# Tuning a minibinder against a Maricaulis P-II protein

The target is a nitrogen regulatory protein of the P-II family from Maricaulis.

Target sequence: MTGWKTCLRVELEVDAVQVDQVETRIEALGVTGWIVLSAHSGRSADGRWSRAGQVTASGRRMLVVFTITTALAETIRDALQDEMVRLNGEIVTYPVMTP

Starting minibinder: SKRKATIKDLEELIKALEEGESAEAIKNKAKAVLESASSLADQEVRAIRNFGKSLDEDPKIGKGSKEQKIMIRILKAILREKEEEEQ

The predicted pose of the binder on its target:
């Protein structure tokens, strides 16, 4: 039987200059596809960034979004959480249903 | 059955990683898992294949690296899923 399965949707928030290494990392962990979104504007608790239009790419915040299977979820989440702490990024996950 | 063969090959690969077998032995057992796989998701296949490629580039990964520990955890999660399906 094929039907919709529960998977984990992952969102990684990092600085633009860090996206390449994040992409390399998730590819190595078996992630097959992702989207990179540029934040128009926003604010962290420490006020580091604000709006699109920052002059340098290092100030632009990016969101890397993908889905992982439940079998891989705990391991990949733990590995990425450690990476996000090192990069001063953030990780958010939530359950979704996919075909 | 094909699922039982996959379970056996997964168990052997996990054991090889935990016992610190050579990079060559680990790669051969990873290849066996991929060849016997009957129901591995694309992400699972790619994770195992990419670990094998990493071993080609740096055999030291098999010496207690973070990458090895992550792979062991991934393989155990896959094994648990397959054992539950068998029941």
């Amino acid at each position: 039987m094929t039907g919709w399965k529960t998977c984990l949707r992952v969102e990684l928030e990092v600085d633009a200059v860090q996206v390449d290494q994040v992409e390399t990392r998730i590819e190595a962990l078996g992630v097959t596809g992702w989207i990179v979104l540029s934040a128009h504007s926003g604010r962290s608790a420490d006020g580091r960034w604000s709006r699109a239009g920052q002059v340098t790419a290092s100030g632009r915040r990016m969101l890397v979004v993908f889905t992982i299977t439940t079998a891989l979820a705990e391991t990949i989440r733990d590995a990425l959480q450690d990476e996000m702490v090192r990069l001063n990024g953030e990780i958010v996950t939530y359950p979704v249903m996919t075909p | 059955s094909k699922r039982k063969a996959t379970i056996k090959d997964l168990e052997e690969l996990i054991k090889a990683l935990e016992e610190g077998e050579s990079a060559e032995a680990i790669k051969n057992k990873a290849k066996a898992v991929l060849e016997s796989a009957s129901s591995l998701a694309d992400q699972e296949v790619r994770a195992i294949r990419n670990f094998g490629k990493s071993l080609d580039e740096d055999p030291k990964i098999g010496k207690g690296s973070k990458e090895q520990k992550i792979m062991i955890r991934i393989l155990k999660a896959i094994l648990r899923e397959k054992e539950e399906e068998e029941q």

All structures and binding effects here are computed, and none has been measured.

## 1. Binder positions 44, 73 and 74

When introduced into the starting binder, p.Glu44Asp, p.Arg73Met and p.Ile74Met are predicted to impair binding. The first shortens an acidic side chain in helix 3, while the others replace a positive charge and a branched hydrophobe in helix 4 with flexible methionines. Neither design docks convincingly, so there are no contacts to explain the drop. The starting sequence stays.

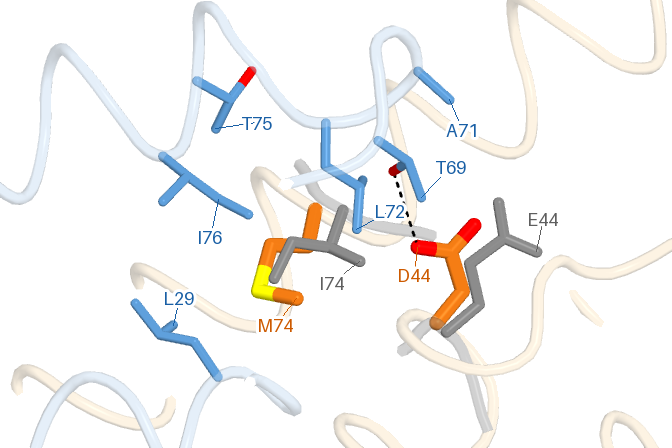
Binder mutations p.Ile74Met and p.Glu44Asp are shown with target Leu29, Thr69, Leu72 and Thr75, with old side chains gray, new ones orange and target residues blue. These views use one predicted model apiece and draw its polar contacts as dashes; a bond that most other predictions lack is treated as absent in the text.

## 2. Binder positions 46 and 61

The predicted grip of the p.Arg46Gln, p.Ile61Gly mutant tightens, and a credible complex appears. Binder Gln46, in helix 3, rests against Gly30 and Thr32 in a target loop, where a shorter, neutral side chain may fit more easily than arginine. Binder Gly61 lies in a loop and makes no lasting contact, though its flexibility could help indirectly. The two effects can't be separated, and both mutations carry forward.

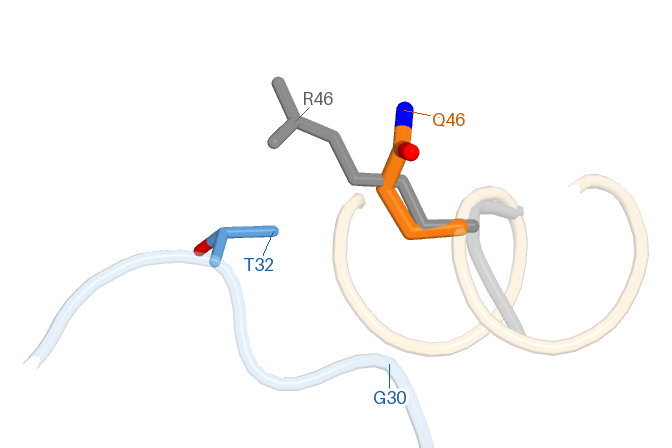
Binder p.Arg46Gln is shown with target Gly30 and Thr32.

## 3. Binder positions 44 and 50

So, p.Glu44Ile with p.Asn50Gln versus the best design so far: the mutant is predicted to bind more weakly, and its placement becomes uncertain. In helix 3, binder Glu44 lies against target Leu72, and binder Asn50 hydrogen-bonds to the backbone of target Glu27. Isoleucine looks like a reasonable partner for leucine, but it branches close to the backbone. Glutamine keeps the amide, though its extra carbon may overshoot the bond. Neither is kept.

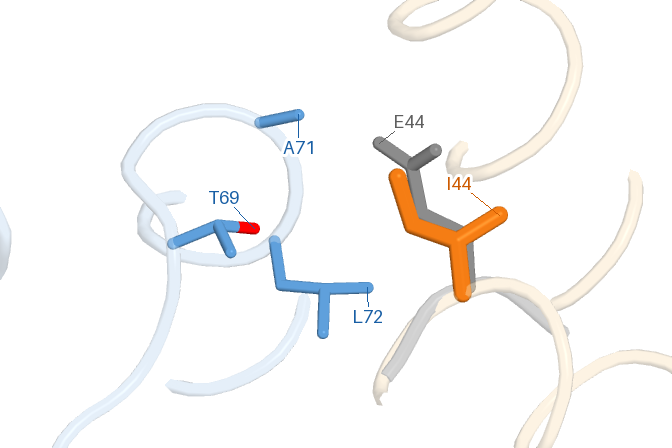
Binder p.Glu44Ile is shown with target Thr69, Ala71 and Leu72.

## 4. Binder positions 44 and 73

Incorporating p.Glu44Asp and p.Arg73Lys is expected to reduce affinity sharply, leaving no dependable docking. Both keep their charge, so shape is the likelier problem. Aspartate is shorter than the binder glutamate that reaches target Leu72, and it is a poorer helix former. Binder Arg73 touches target Thr75 and forms a salt bridge with target Asp78, which lysine may not reproduce without arginine's broad guanidinium group. The pair is dropped.

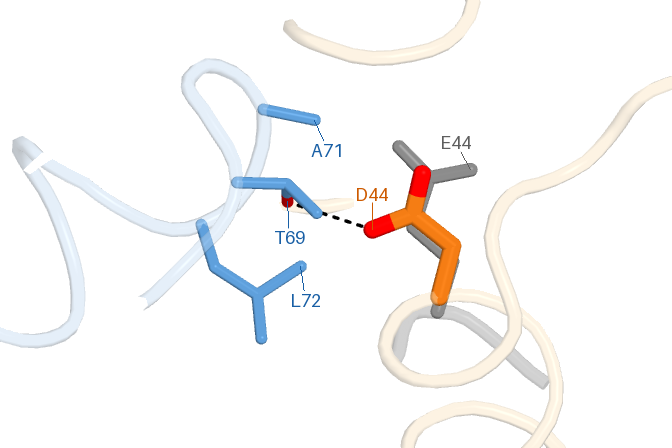
Binder p.Glu44Asp is shown with target Thr69, Ala71 and Leu72.

## 5. Binder positions 70 and 74

Where p.Ile70Leu and p.Ile74Leu are made, predicted affinity climbs. Both sit in helix 4 and face a target helix. Position 70 extends its contact from target Ala79 alone to Thr75 and Asp78 as well. Position 74 keeps target Leu72 and trades target Thr75 for Ala71. Leucine branches farther from the backbone than isoleucine, which may let the helices settle together differently.

Elsewhere, binder Gln43 reaches target Leu72, binder Glu44 leaves that leucine to hydrogen-bond with target Thr69, and binder Asn50 adds a bond to the backbone of target Ala28. Binder Glu67 loses its salt bridge to target Arg25, and binder Arg73 leaves target Thr75. This mutant becomes the best design so far.

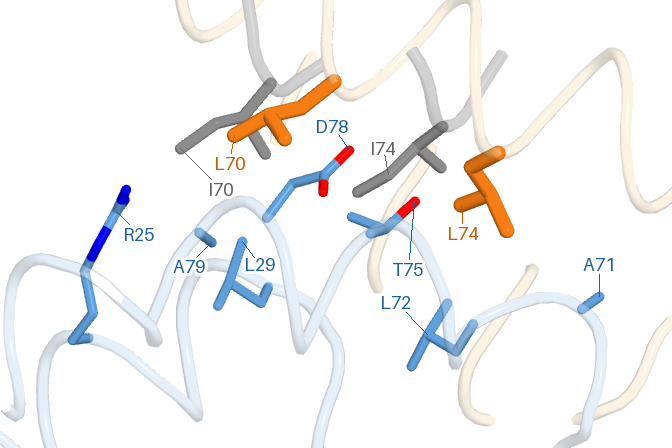
Binder p.Ile70Leu and p.Ile74Leu are shown with target Ala71, Leu72, Thr75, Asp78 and Ala79.

## 6. Binder positions 44, 73 and 74

When introduced together, p.Glu44Met, p.Arg73Lys and p.Leu74Phe badly impair predicted binding, and no reliable complex emerges. Methionine can't replace binder Glu44's hydrogen bond to target Thr69. Lysine alters the side chain that lies along target Glu74 and pairs with target Asp78. Phenylalanine may be too bulky for binder Leu74's place against target Ala71 and Leu72. Any of these could be responsible, and all are discarded.

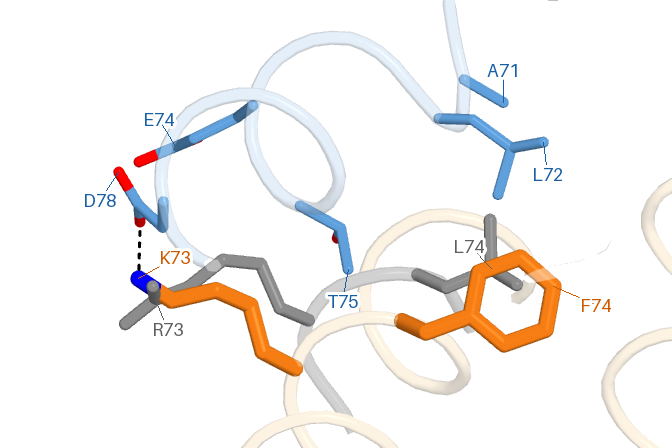
Binder p.Arg73Lys and p.Leu74Phe are shown with target Ala71, Leu72, Glu74 and Asp78.

## 7. Binder positions 43 and 73

The modelled grip of the p.Gln43Leu, p.Arg73Ala mutant loosens greatly, and it finds no clear seat. Binder Gln43, in helix 3, nestles among target Gly30, Ile68 and Leu72 while hydrogen-bonding to the backbone of target Thr67 and Thr69. Leucine offers similar bulk but can't make those bonds. Alanine at 73 also removes the salt bridge to target Asp78. Losing both polar anchors plausibly explains the result, and the mutant is set aside.

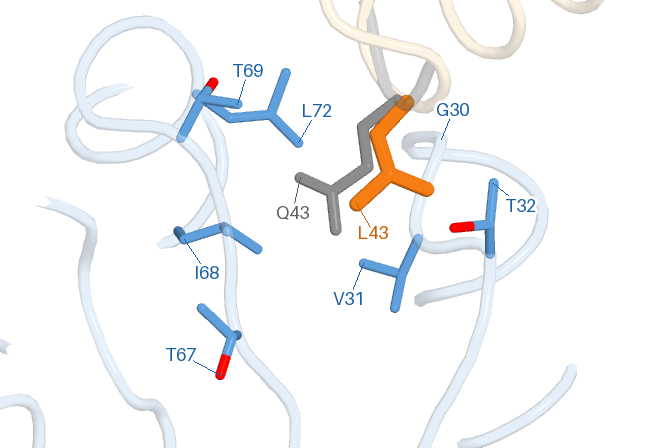
Binder p.Gln43Leu, laid onto the earlier design's pose, is shown with target Gly30, Thr67, Ile68, Thr69 and Leu72.

## 8. Binder positions 44 and 74

So, p.Glu44Asp with p.Leu74Val versus the best design so far: predicted binding is much weaker, with no settled orientation. Each mutation removes a carbon. Aspartate may fall short of the hydrogen bond to target Thr69, and valine may leave a gap beside target Ala71 and Leu72. Both also favor helices less than the residues they replace. Binder Glu44 and Leu74 stay.

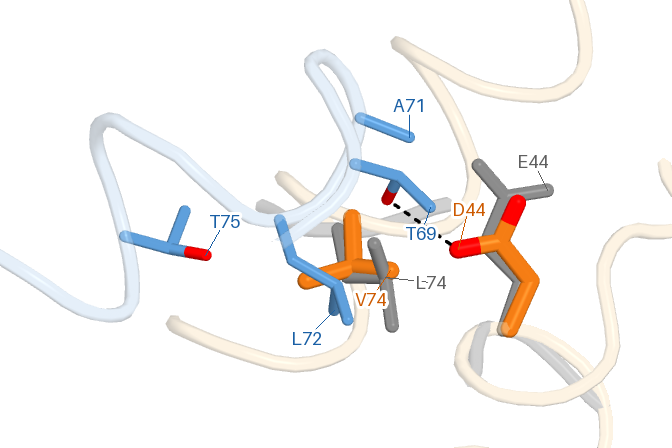
Binder p.Leu74Val and p.Glu44Asp are shown with target Thr69, Ala71 and Leu72.

## 9. Binder positions 74, 78 and 80

Incorporating p.Leu74Ile, p.Ile78Ala and p.Arg80Met is expected to cut affinity steeply, and the docking becomes unreliable. All three are in helix 4. The first restores the original isoleucine where leucine meets target Ala71 and Leu72. Binder Ile78 only grazes target Ala71, and binder Arg80 only grazes target Glu74, so these contacts alone hardly explain so large a loss. Less hydrophobic bulk and one fewer positive charge beside an acidic patch may add up. None carries forward.

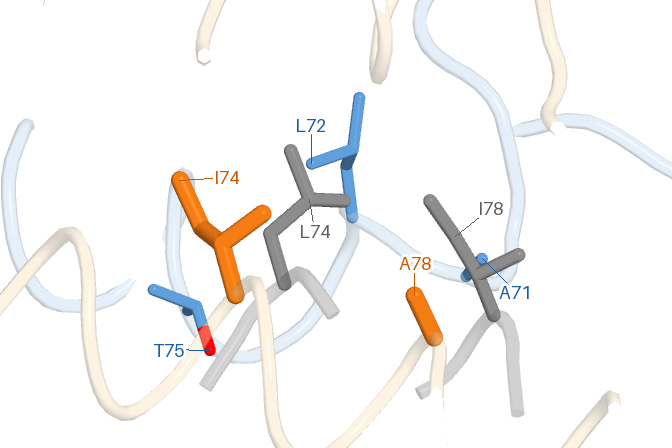
Binder p.Leu74Ile and p.Ile78Ala are shown with target Ala71, Leu72 and Thr75.

## 10. Binder positions 43 and 70

Where p.Gln43Glu and p.Leu70Glu are made, predicted affinity falls a long way, and the complex is no longer well defined. Glutamate has glutamine's shape but can't donate a hydrogen bond, a likely handicap against the backbone of target Thr67 and Thr69. At 70, it replaces a leucine touching target Thr75, Asp78 and Ala79, so it risks repulsion from that aspartate. Both are dropped.

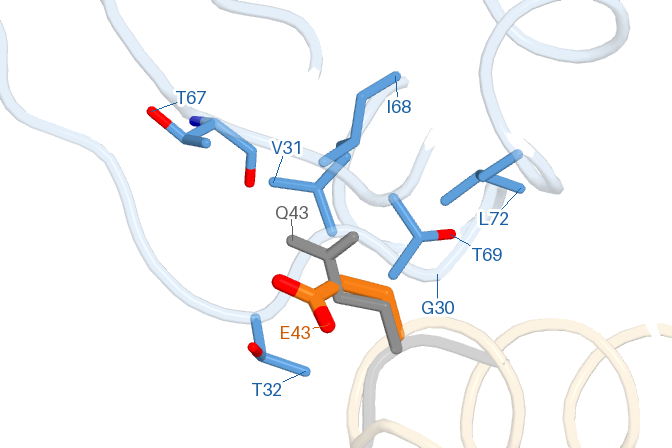
Binder p.Gln43Glu is shown with target Gly30, Thr67, Ile68, Thr69 and Leu72.

## 11. Binder positions 42 and 66

When introduced into this binder, p.Asp42His and p.Lys66Pro severely impair predicted binding and leave its placement unresolved. Binder Asp42, in helix 3, just brushes target Thr32, and binder Lys66, in helix 4, has no consistent partner. The contacts don't explain the result. Proline's rigid backbone or the loss of aspartate's charge might disturb the binder itself. Neither is retained.

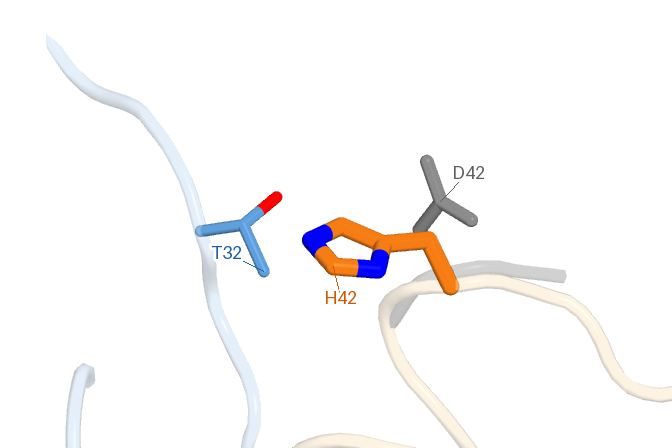
Binder p.Asp42His is shown with target Thr32.

## 12. Binder positions 46 and 70

The predicted grip of the p.Gln46Leu, p.Leu70Thr mutant loosens dramatically, with no trustworthy docking. Leucine removes the polar tip of the binder residue beside target Gly30, where exposed loop backbone may prefer an amide. Threonine is smaller and more polar than binder Leu70, and probably covers target Thr75, Asp78 and Ala79 less well. The best design so far is unchanged.

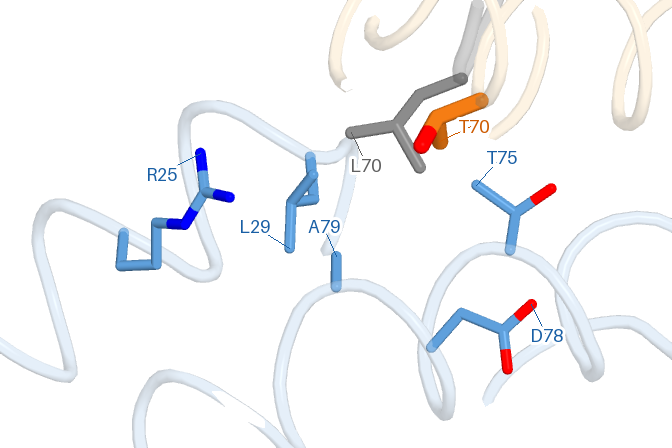
Binder p.Leu70Thr is shown with target Thr75, Asp78 and Ala79.

## 13. Binder positions 46 and 50

So, p.Gln46His with p.Asn50Val versus the best design so far: the mutant is predicted to bind more weakly, in a shifted pose. Binder His46 touches target Glu27 and Thr32 as well as Gly30. Binder Val50 leans on target Ala28 but gives up asparagine's hydrogen bonds to the backbone of target Glu27 and Ala28.

With the shift, binder Glu44 trades its bond to target Thr69 for contact with Leu72, and binder Leu70 moves from target Thr75 to Leu29. Binder Arg73 leaves target Glu74, and binder Lys66 nears the like-charged target Arg86. The added contact apparently doesn't make up for what is lost, and the pair is discarded.

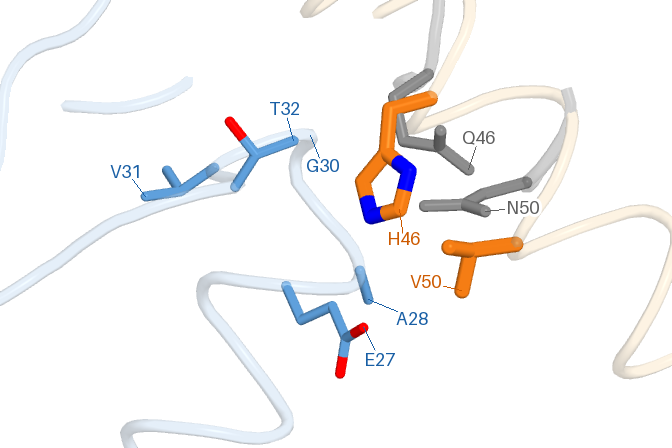
Binder p.Gln46His and p.Asn50Val are shown with target Glu27, Ala28, Gly30 and Thr32.

## 14. Binder positions 43, 50 and 73

Incorporating p.Gln43Glu, p.Asn50Arg and p.Arg73Ser is expected to reduce affinity heavily, and no convincing complex remains. Three polar anchors change at once. Position 43 loses its donor group beside target Thr67 and Thr69, arginine at 50 is probably too long for the backbone of target Glu27 and Ala28, and serine can't form a salt bridge with target Asp78. The blame can't be divided, and none is kept.

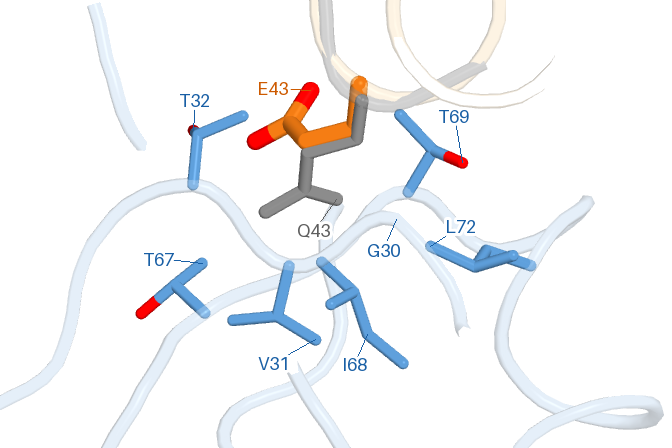
Binder p.Gln43Glu is shown with target Gly30, Thr67, Ile68, Thr69 and Leu72.

## 15. Binder positions 50 and 78

Where p.Asn50Arg and p.Ile78Glu are made, computed affinity plunges and the binding mode becomes unclear. Arginine might seem a good match for target Glu27, but binder Asn50 bonds to that residue's backbone, where reach probably matters more than charge. Glutamate at 78 puts a charge where isoleucine lightly touches the nonpolar target Ala71. Both are set aside.

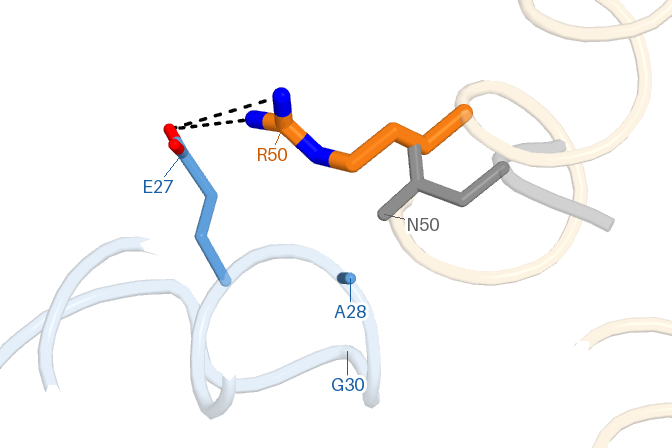
Binder p.Asn50Arg is shown with target Glu27, Ala28 and Gly30.

## 16. Binder positions 52 and 70

When introduced into this binder, p.Gly52Ala and p.Leu70Ile improve predicted binding. Position 52 has no steady target contact before or after, but alanine may stiffen helix 3. Isoleucine at 70 meets the same target residues as leucine: Thr75, Asp78 and Ala79.

The new contacts center on target Glu74. Binder Arg73 hydrogen-bonds to its backbone, binder Ala77 rests against it, and binder Arg80 forms a salt bridge with it. Either mutation could drive this adjustment, and both carry forward.

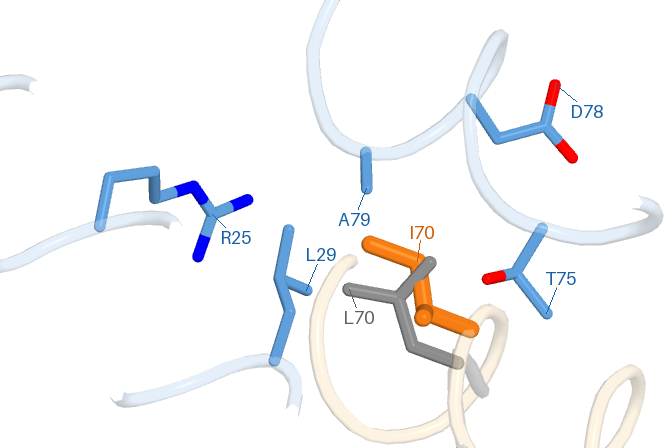
Binder p.Leu70Ile is shown with target Thr75, Asp78 and Ala79.

## 17. Binder positions 47, 70 and 81

The predicted grip of the p.Ala47Leu, p.Ile70Leu, p.Glu81Phe mutant tightens. In helix 3, binder Ala47 only skims target Leu29 and Gly30, whereas leucine sits against target Leu29 and Leu72. In helix 4, binder Phe81 replaces glutamate's hydrogen bond to target Thr70 with a ring lying over target Thr70 and Ala71. Binder Leu70 keeps only target Ala79.

Binder Gln43 moves a backbone hydrogen bond from target Thr67 to Leu29 and fits more closely against target Thr69. Binder Glu44 swaps its bond to target Thr69 for contact with Leu72, and binder Asn50 loses its bond to target Ala28. Greater hydrophobic burial probably outweighs the lost bonds, though no mutation is tested alone. All three are kept.

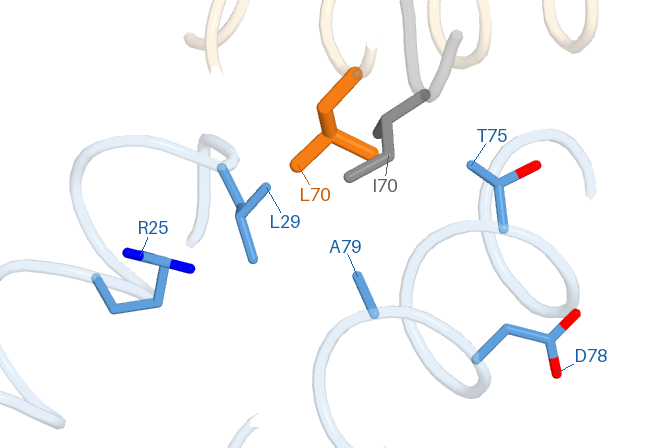
Binder p.Ile70Leu is shown with target Arg25, Leu29, Thr75, Asp78 and Ala79.

## The resulting design

Mutant 17 is the best overall, with a confidently modelled interface and far better predicted binding than the start. It carries p.Arg46Gln, p.Ala47Leu, p.Gly52Ala, p.Ile61Gly, p.Ile70Leu, p.Ile74Leu and p.Glu81Phe.

Final sequence: SKRKATIKDLEELIKALEEGESAEAIKNKAKAVLESASSLADQEVQLIRNFAKSLDEDPKGGKGSKEQKLMIRLLKAILRFKEEEEQ

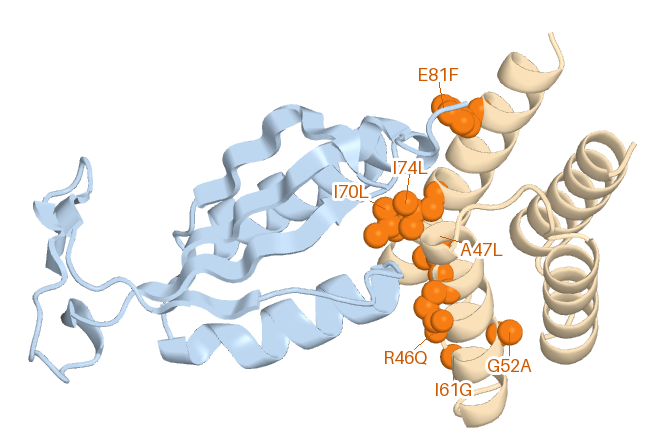
The final complex is shown with the target pale blue, the binder pale orange and side chains that differ from the start as orange spheres.

## What this target wants

Every mutant combines changes, so these preferences are inferences. The predictions favor hydrophobic cover around target Leu72, supplied by binder Leu47, Leu74 and Ile78 together with the stems of binder Gln43 and Glu44. Binder Leu47 also meets target Leu29, and binder Leu74 reaches target Thr75 and Ile76. On the flanks, the predictions favor phenylalanine at binder 81 over target Thr70 and Ala71, and leucine or isoleucine at binder 70 against target Ala79.

They also favor neutral amides of the right length in helix 3. Binder Gln43 bonds to the backbone of target Leu29 and Thr69, binder Asn50 bonds to that of target Glu27, and binder Gln46 lies against target Gly30 and Thr32.

Every mutant replacing binder Glu44 or Arg73 fares worse, so both are worth keeping, although Arg73 is not among the final design's main contacts. Binder Lys66 ends up near target Arg86, a possible repulsion that remains unresolved. The predictions argue against losing the amide at binder 43, replacing asparagine at 50, putting polar or acidic residues at 70, shrinking or charging 78, and moving away from leucine at 74.